Fitting a minibinder to an AsnC/Lrp ligand binding domain

How does a small protein grip a surface that is part oily and part polar? The ligand binding domain of this bacterial AsnC/Lrp transcription regulator presents strands and loops where aromatic and aliphatic side chains lie among acidic ones. A binder must cover the nonpolar groups without cutting the charged ones off from water or a partner.

The target sequence: MRAYVFVNVKAGKTKEVAARLRELEGVTAVDPCWGTPDIIAVVSVKTERALNDLVLNRMQKLPGVEHTDTHITLD

The starting binder, 70 residues long: MSEELIEILFAYGEYRMKKDNVEKSATFKTFIRGEFFTAKVTAIDEGNERSYDVEVFDENGIFQASRILR

Predicted complex (target, then binder):
Amino acid sequence: MRAYVFVNVKAGKTKEVAARLRELEGVTAVDPCWGTPDIIAVVSVKTERALNDLVLNRMQKLPGVEHTDTHITLD
Amino acid sequence: MSEELIEILFAYGEYRMKKDNVEKSATFKTFIRGEFFTAKVTAIDEGNERSYDVEVFDENGIFQASRILR
Repeated sequence: MRAYVFVNVKAGKTKEVAARLRELEGVTAVDPCWGTPDIIAVVSVKTERALNDLVLNRMQKLPGVEHTDTHITLD
Repeated sequence: MSEELIEILFAYGEYRMKKDNVEKSATFKTFIRGEFFTAKVTAIDEGNERSYDVEVFDENGIFQASRILR
């Protein structure tokens, strides 16, 4: 399954958080943006359980991450 | 424009409408992979259902694709 995770970070932390997101298993692309959101991450995992684990236990725990919103696709 | 980036921008447009709590329509600009893109989003309310018509344009204002998201 594929999802887009919209990530908001503390001011000045975009580059650092983007680098850390790229290291996570299941994250296939990381695109810093200007404005809202600060980063768009593309994730590809096998199950909804794996997606929740990646988002809740990995992405949201990274220093500098303030908020995430997940958009699940059917592809 | 790549198919992947178009899909990202569709998702981006819906996200921004919801995040900014926009009722009818808005135009959002973002900078991704070294280029500016525009997502023009219109909310469509039909009974109890809300959907979003997302139009994606490149940095020159050229229409690339559109999709209705539910």

All structures and effects on binding here come from computation, not measurement. Each variant is built on the best design so far, the incumbent, and compared with it. Every swap is in the binder.

What happens with lysine in place of Glu7 and leucine in place of Tyr15, both in the first helix?

Prediction: The variant ranks lower. Glu7 only grazes target Tyr4, but Tyr15 lies against target Phe6, Thr36, Pro37 and Asp69 and hydrogen-bonds to Asn8. The variant cannot be placed reliably, plausibly because leucine lacks tyrosine's reach and flat ring.

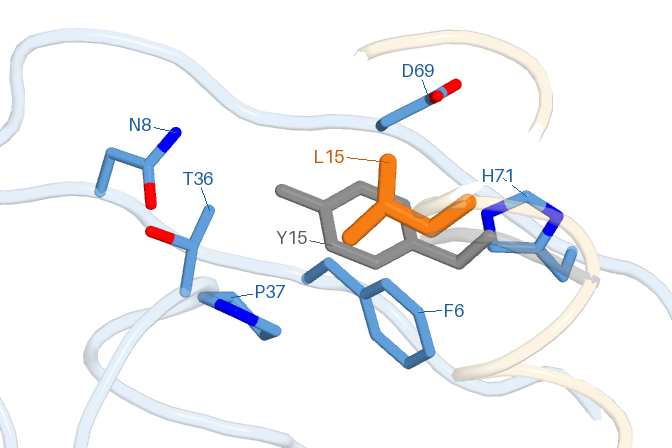
Leucine (orange) in place of Tyr15 (gray), with target residues including Phe6, Asn8 and Pro37 in blue. Here and below, any dashes link polar atoms that lie close in one sampled model; some don't hold up in repeat predictions, and the text doesn't count them.

How about isoleucine in place of Thr30, in the first strand, and lysine in place of Arg67, in the fourth?

Prediction: The calculation strongly favors this pair, giving a new incumbent. Where Thr30 brushes target Cys33 and Trp34, Ile30 settles against Cys33, and binder Phe31 gains a backbone-to-backbone hydrogen bond with target Trp34. Isoleucine keeps threonine's strand-friendly branching while adding nonpolar surface, which may seat the strand against this target loop. Position 67 makes no lasting contact, so Ile30 is the likelier cause, though it is not tested alone.

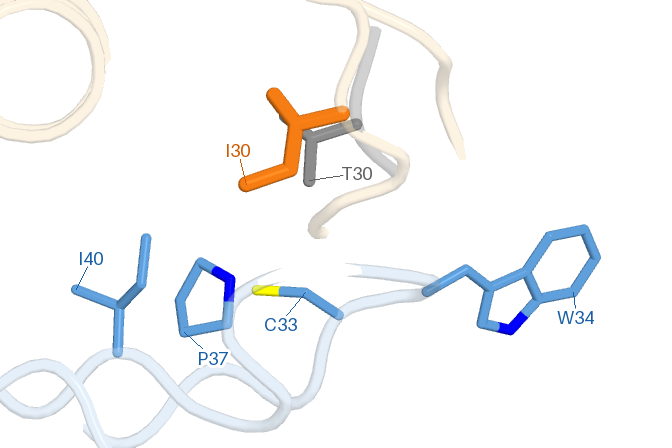
Isoleucine in place of Thr30, beside target Cys33 and Trp34.

What follows from tyrosine in place of loop residue Lys24 and, in the strands, proline in place of Ser25, alanine in place of Phe37 and arginine in place of Lys67?

Prediction: The swaps are computed to be about neutral, and the incumbent stays. None of these positions steadily touches the target before or after.

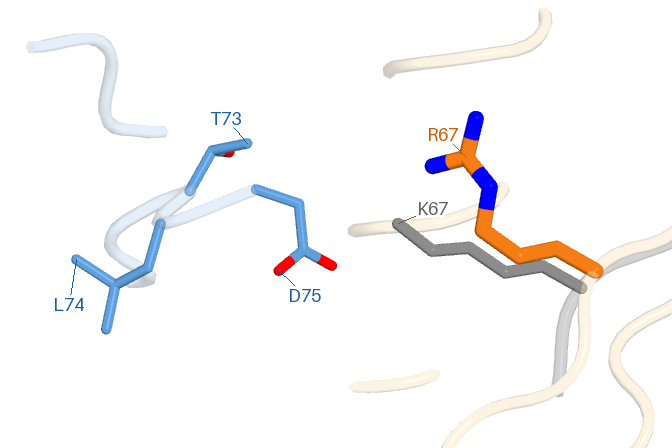
Arginine in place of Lys67, with target Thr73, Leu74 and Asp75.

What of tryptophan in place of Ala11, in the helix, with methionine in place of Ile32, in the first strand?

Prediction: The variant ranks higher and becomes the incumbent. Ala11 reaches only target Tyr4, whereas the broad indole also covers His71 and Thr73. Met32 keeps isoleucine's contact with target Asp31 but not Cys33. Elsewhere, binder Tyr12 gains target Ile40, while binder Glu14 eases off His71. The wider coverage may help, but either swap could be responsible.

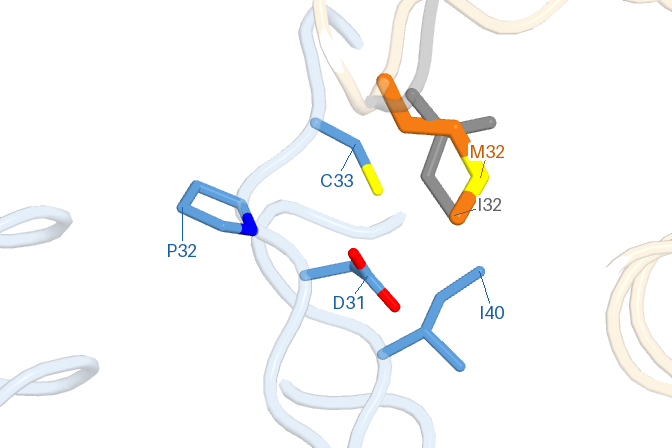
Methionine in place of Ile32, near target Asp31 and Cys33.

How does the binder fare with asparagine in place of helix residue Arg16 and leucine in place of strand residue Phe31?

Prediction: This is computed to be highly unfavorable. Asn16 trades arginine's packing on target Thr36 for a hydrogen bond to its backbone, and Leu31 retains both packing and the backbone bond at target Trp34. Binder Glu7 gains a hydrogen bond to target Tyr4, but binder Ile8 and Tyr12 lose target Val42 and Ile40, respectively. The new polar contacts apparently cannot repay the lost nonpolar ones.

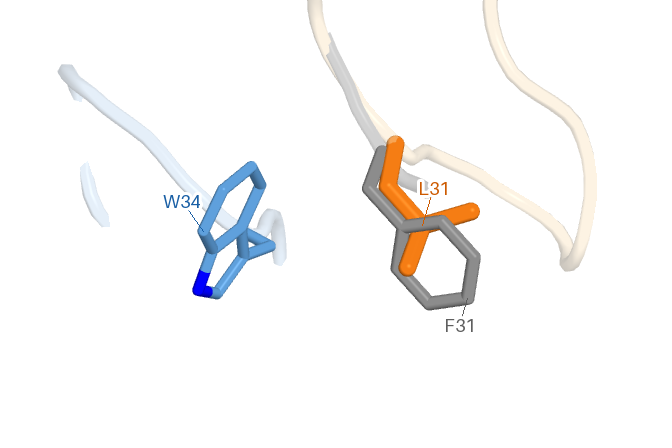
Leucine in place of Phe31, beside target Trp34.

Does anything change with tryptophan in place of Tyr52 and valine in place of Leu69, in the third and fourth strands?

Prediction: The pair is disfavored by the calculation. Neither position holds the target, yet the interface shifts: binder Glu7 gains bonds to target Arg2 and Tyr4, while packing on target Val42, Ile40 and Thr36 thins. An indirect effect through the binder's fold is possible.

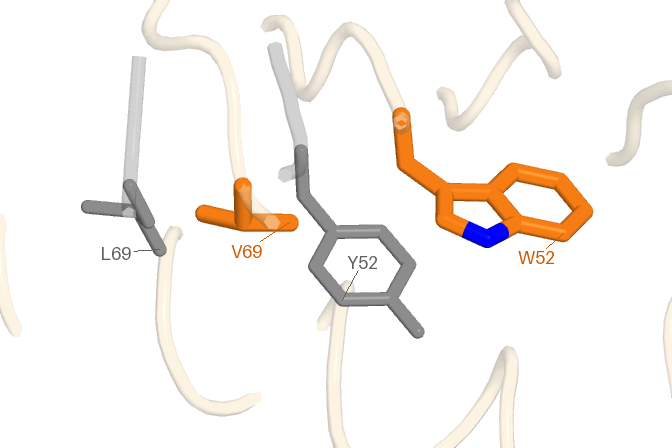
Tryptophan in place of Tyr52 and valine in place of Leu69, with no target residue near enough to draw.

What if the helix carries serine in place of Ile8 and valine in place of Trp11?

Prediction: The variant ranks far lower, with no dependable bound arrangement. Ile8 sits on a hydrophobic patch of target Tyr4, Ile40 and Val42, which small, polar serine would probably cover poorly. Valine also lacks tryptophan's span, so the two effects cannot be separated.

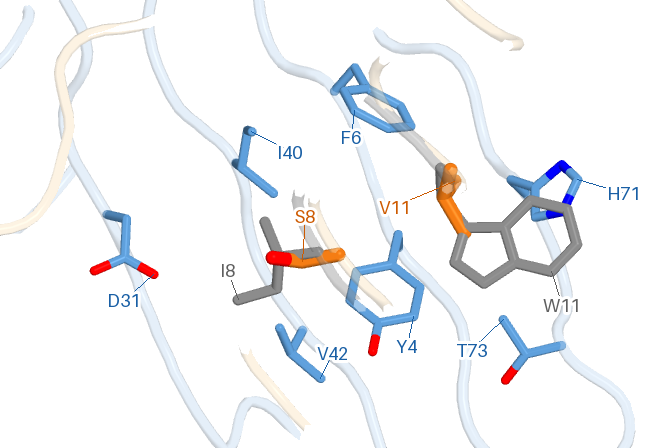
Serine in place of Ile8 and valine in place of Trp11, near target Tyr4, Ile40, Val42 and His71.

And asparagine in place of Arg16, paired with lysine in place of loop residue Arg33?

Prediction: These swaps are predicted to be severely damaging. In the incumbent, Arg16 rests on target Thr36 and Arg33 forms a salt bridge with target Asp31; the variant's placement is uncertain. Asparagine is much shorter than arginine, and lysine keeps the charge without the flat guanidinium group. Either difference could matter.

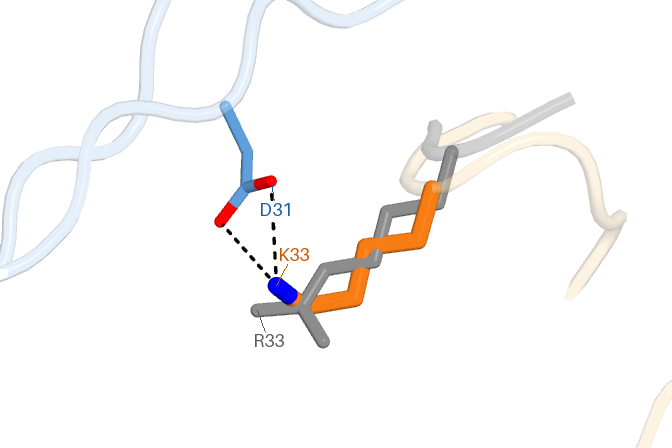
Lysine in place of Arg33, beside target Asp31.

What comes of valine in place of Tyr15, in the helix, and isoleucine in place of Phe31, in the first strand?

Prediction: The calculation strongly disfavors them and settles on no clear complex. Tyr15 spans target Phe6 and Pro37, while Phe31 leans on target Trp34. Compact branched side chains probably cannot reproduce those broad ring contacts.

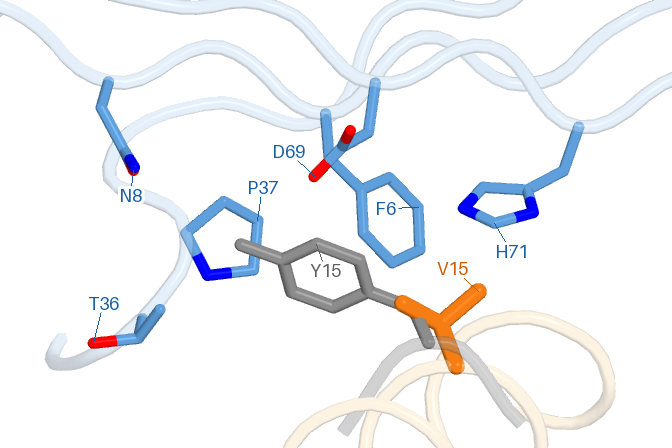
Valine in place of Tyr15, near target Phe6, Thr36 and Pro37.

How does the helix take glutamine in place of Glu4 and tyrosine in place of Glu14?

Prediction: The variant ranks about level and is not carried forward. Position 4 skims target Ala29 either way. Tyr14 lies against target His71, which Glu14 hardly reaches, but the added contact brings no evident gain here.

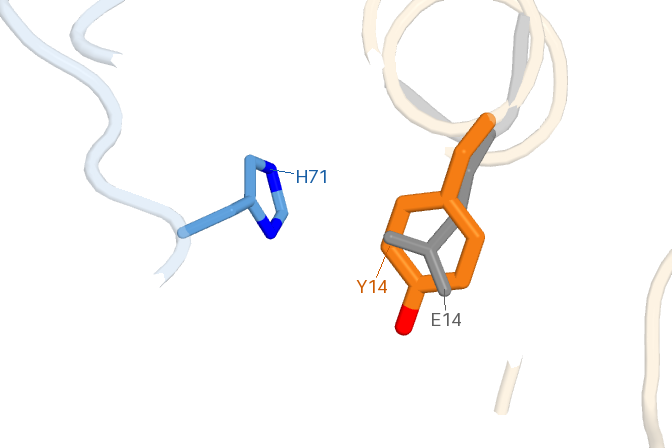
Tyrosine in place of Glu14, beside target His71.

What about threonine in place of Glu7 and phenylalanine in place of Tyr15 in the helix, with methionine in place of Arg33 in the loop and tyrosine in place of Phe36 in the second strand?

Prediction: The set is computed to be very unfavorable, and its binding geometry is unresolved. Methionine cannot form the salt bridge to target Asp31, and Phe15 offers no hydroxyl near target Asn8 and Asp69. Disturbing Phe36, which touches target Trp34, or the marginal Glu7 may also contribute.

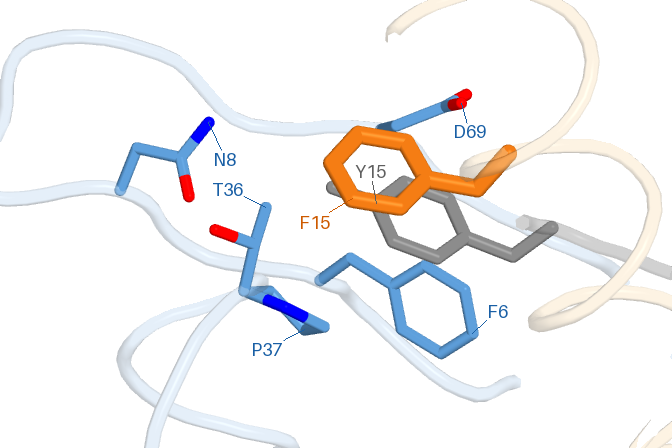
Phenylalanine in place of Tyr15, near target Phe6, Asn8 and Asp69.

Where does phenylalanine in place of Tyr15 lead when the first strand has methionine in place of Ile30, asparagine in place of Phe31 and arginine in place of Met32?

Prediction: This variant ranks far lower, without a trustworthy pose. The incumbent's strand runs along target Cys33, Trp34 and Asp31, and making it more polar may spoil that fit. The missing hydroxyl at position 15 cannot be judged separately.

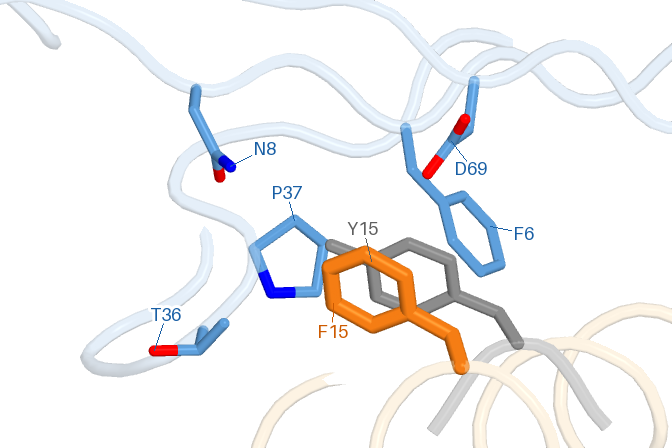
Phenylalanine in place of Tyr15, with target Phe6, Thr36 and Pro37.

What results from threonine in place of helix residue Trp11 and isoleucine in place of loop residue Arg33?

Prediction: The pair is heavily disfavored by the calculation, which finds no convincing docking. Threonine is too short to match the indole's reach to target His71 and Thr73, and isoleucine has no charge for target Asp31. The lost salt bridge is a reasonable suspect.

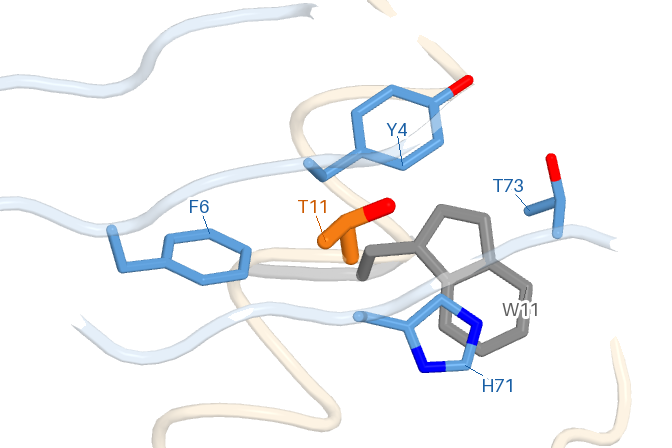
Threonine in place of Trp11, overlaid on the earlier design's pose, near target Tyr4, His71 and Thr73.

What do valine in place of Glu4 and threonine in place of Arg16 do in the helix?

Prediction: They are predicted to be very damaging, leaving the complex ill defined. Glu4 scarcely meets target Ala29, whereas Arg16 lies along target Thr36. Together with the asparagine variants, this suggests that position 16 benefits from arginine's length or charge.

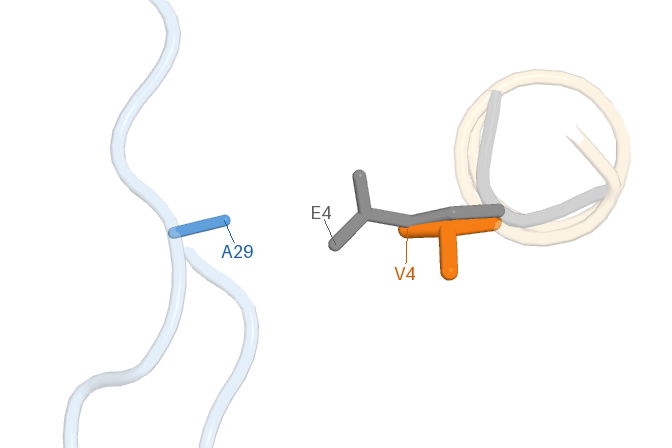
Valine in place of Glu4, overlaid on the earlier design's pose, near target Ala29.

What happens with alanine in place of Trp11 and tyrosine in place of Glu14 in the helix, plus glycine in place of strand residue Ala26 and asparagine in place of loop residue Gly47?

Prediction: The combination is predicted to be advantageous and becomes the incumbent. Ala11 keeps target Tyr4 but gives up His71 and Thr73, while Tyr14 takes over the contact with His71. Since Tyr14 brings no clear gain alongside Trp11, one ring near that histidine may be enough. Positions 26 and 47 stay clear of the target, though they could act through the fold.

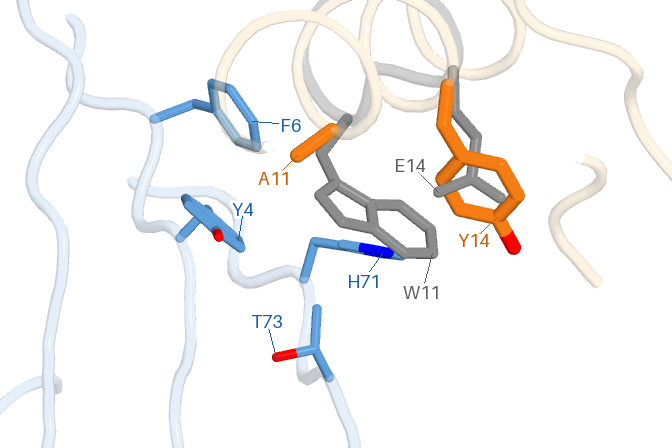
Alanine in place of Trp11 and tyrosine in place of Glu14, near target Tyr4 and His71.

How about tryptophan in place of Lys19, in the helix, with lysine in place of Arg33, in the loop?

Prediction: The variant ranks much lower. Trp19 keeps target Thr36 and adds His67, and Lys33 still bridges to target Asp31. Binder Ala11 and Tyr15 even gain contacts. However, binder Ile8 loses target Val42 and binder Tyr12 loses target Ile40, hinting that the helix sits less well on the hydrophobic patch.

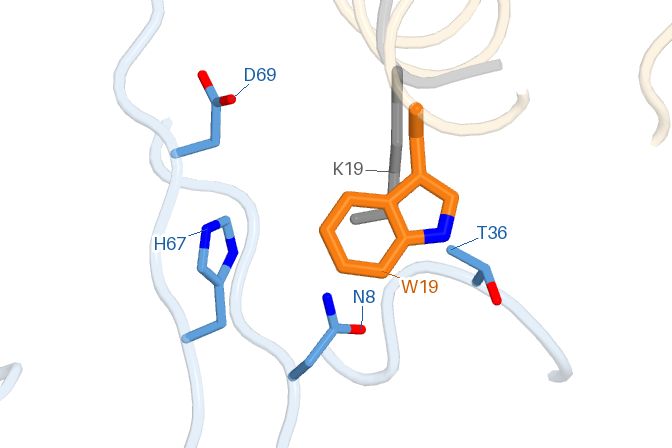
Tryptophan in place of Lys19, near target Thr36 and His67.

What if the helix has aspartate in place of Glu4, glutamine in place of Ile8, glycine in place of Tyr12 and leucine in place of Tyr14?

Prediction: This is computed to be strongly unfavorable, and no reliable pose emerges. Glutamine brings a polar amide to the hydrophobic patch, glycine removes the ring covering target Pro37 and Ile40 and may loosen the helix, and leucine replaces the ring on target His71. Any of these could outweigh the change at peripheral position 4.

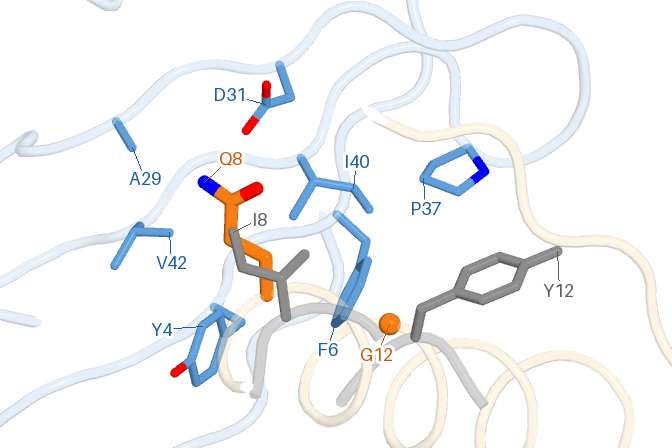
Glutamine in place of Ile8 and glycine in place of Tyr12, overlaid on the earlier design's pose, near target Pro37, Ile40 and Val42.

What comes of arginine in place of helix residue Lys19 and lysine in place of loop residue Arg33?

Prediction: The exchange is sharply disfavored by the calculation. Arg19 still meets target Thr36, and Lys33 retains the salt bridge to target Asp31. Binder Ala11 gains target His71, while binder Tyr12 loses target Ile40. These small shifts do not explain so large a drop, although every variant with Lys33 fares similarly.

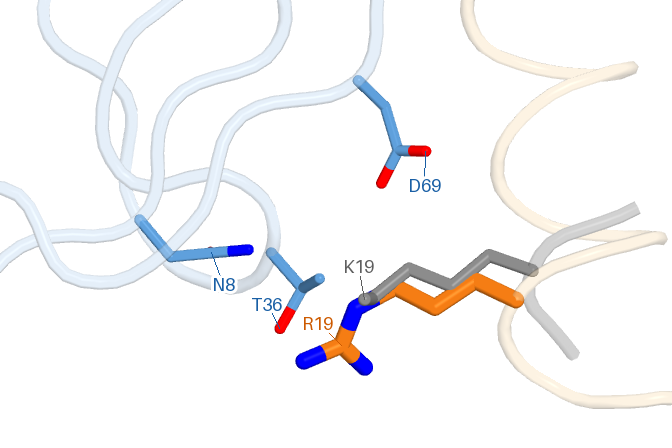
Arginine in place of Lys19, near target Asn8, Thr36 and Asp69.

The best design overall carries Tyr14, Gly26, Ile30, Met32, Asn47 and Lys67, and its predicted binding ranks far higher than the starting design's, with a confidently modelled interface.

Its sequence: MSEELIEILFAYGYYRMKKDNVEKSGTFKIFMRGEFFTAKVTAIDENNERSYDVEVFDENGIFQASKILR

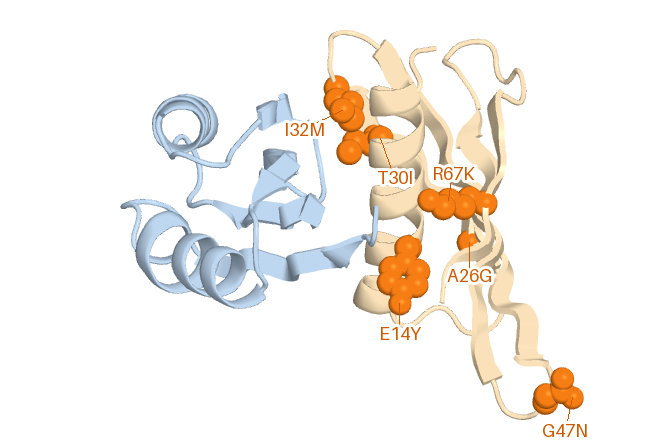
The whole final complex, with the target pale blue, the binder pale orange and side chains that differ from the start as orange spheres.

What, then, does this target want? Because swaps come in groups, each preference is an inference. On the binder's helix, the predictions favor hydrophobic Ile8 over target Tyr4, Ile40 and Val42, aromatic Tyr12 over target Pro37 and Ile40, and Tyr15 across target Phe6, Thr36, Pro37 and Asp69. They favor long, basic Arg16 and Lys19 beside target Thr36, and a ring against target His71, best supplied here by Tyr14 with a small alanine at position 11.

Along the binder's first strand and the following loop, they favor branched, nonpolar Ile30 at target Cys33, aromatic Phe31 with its backbone bond at target Trp34, and Met32 and positively charged Arg33 at target Asp31. They argue against polar replacements for Ile8, against shortening Arg16, and against replacing Tyr15 or Arg33 even with close relatives. They also discourage adding contacts elsewhere at the price of packing on target Ile40 and Val42.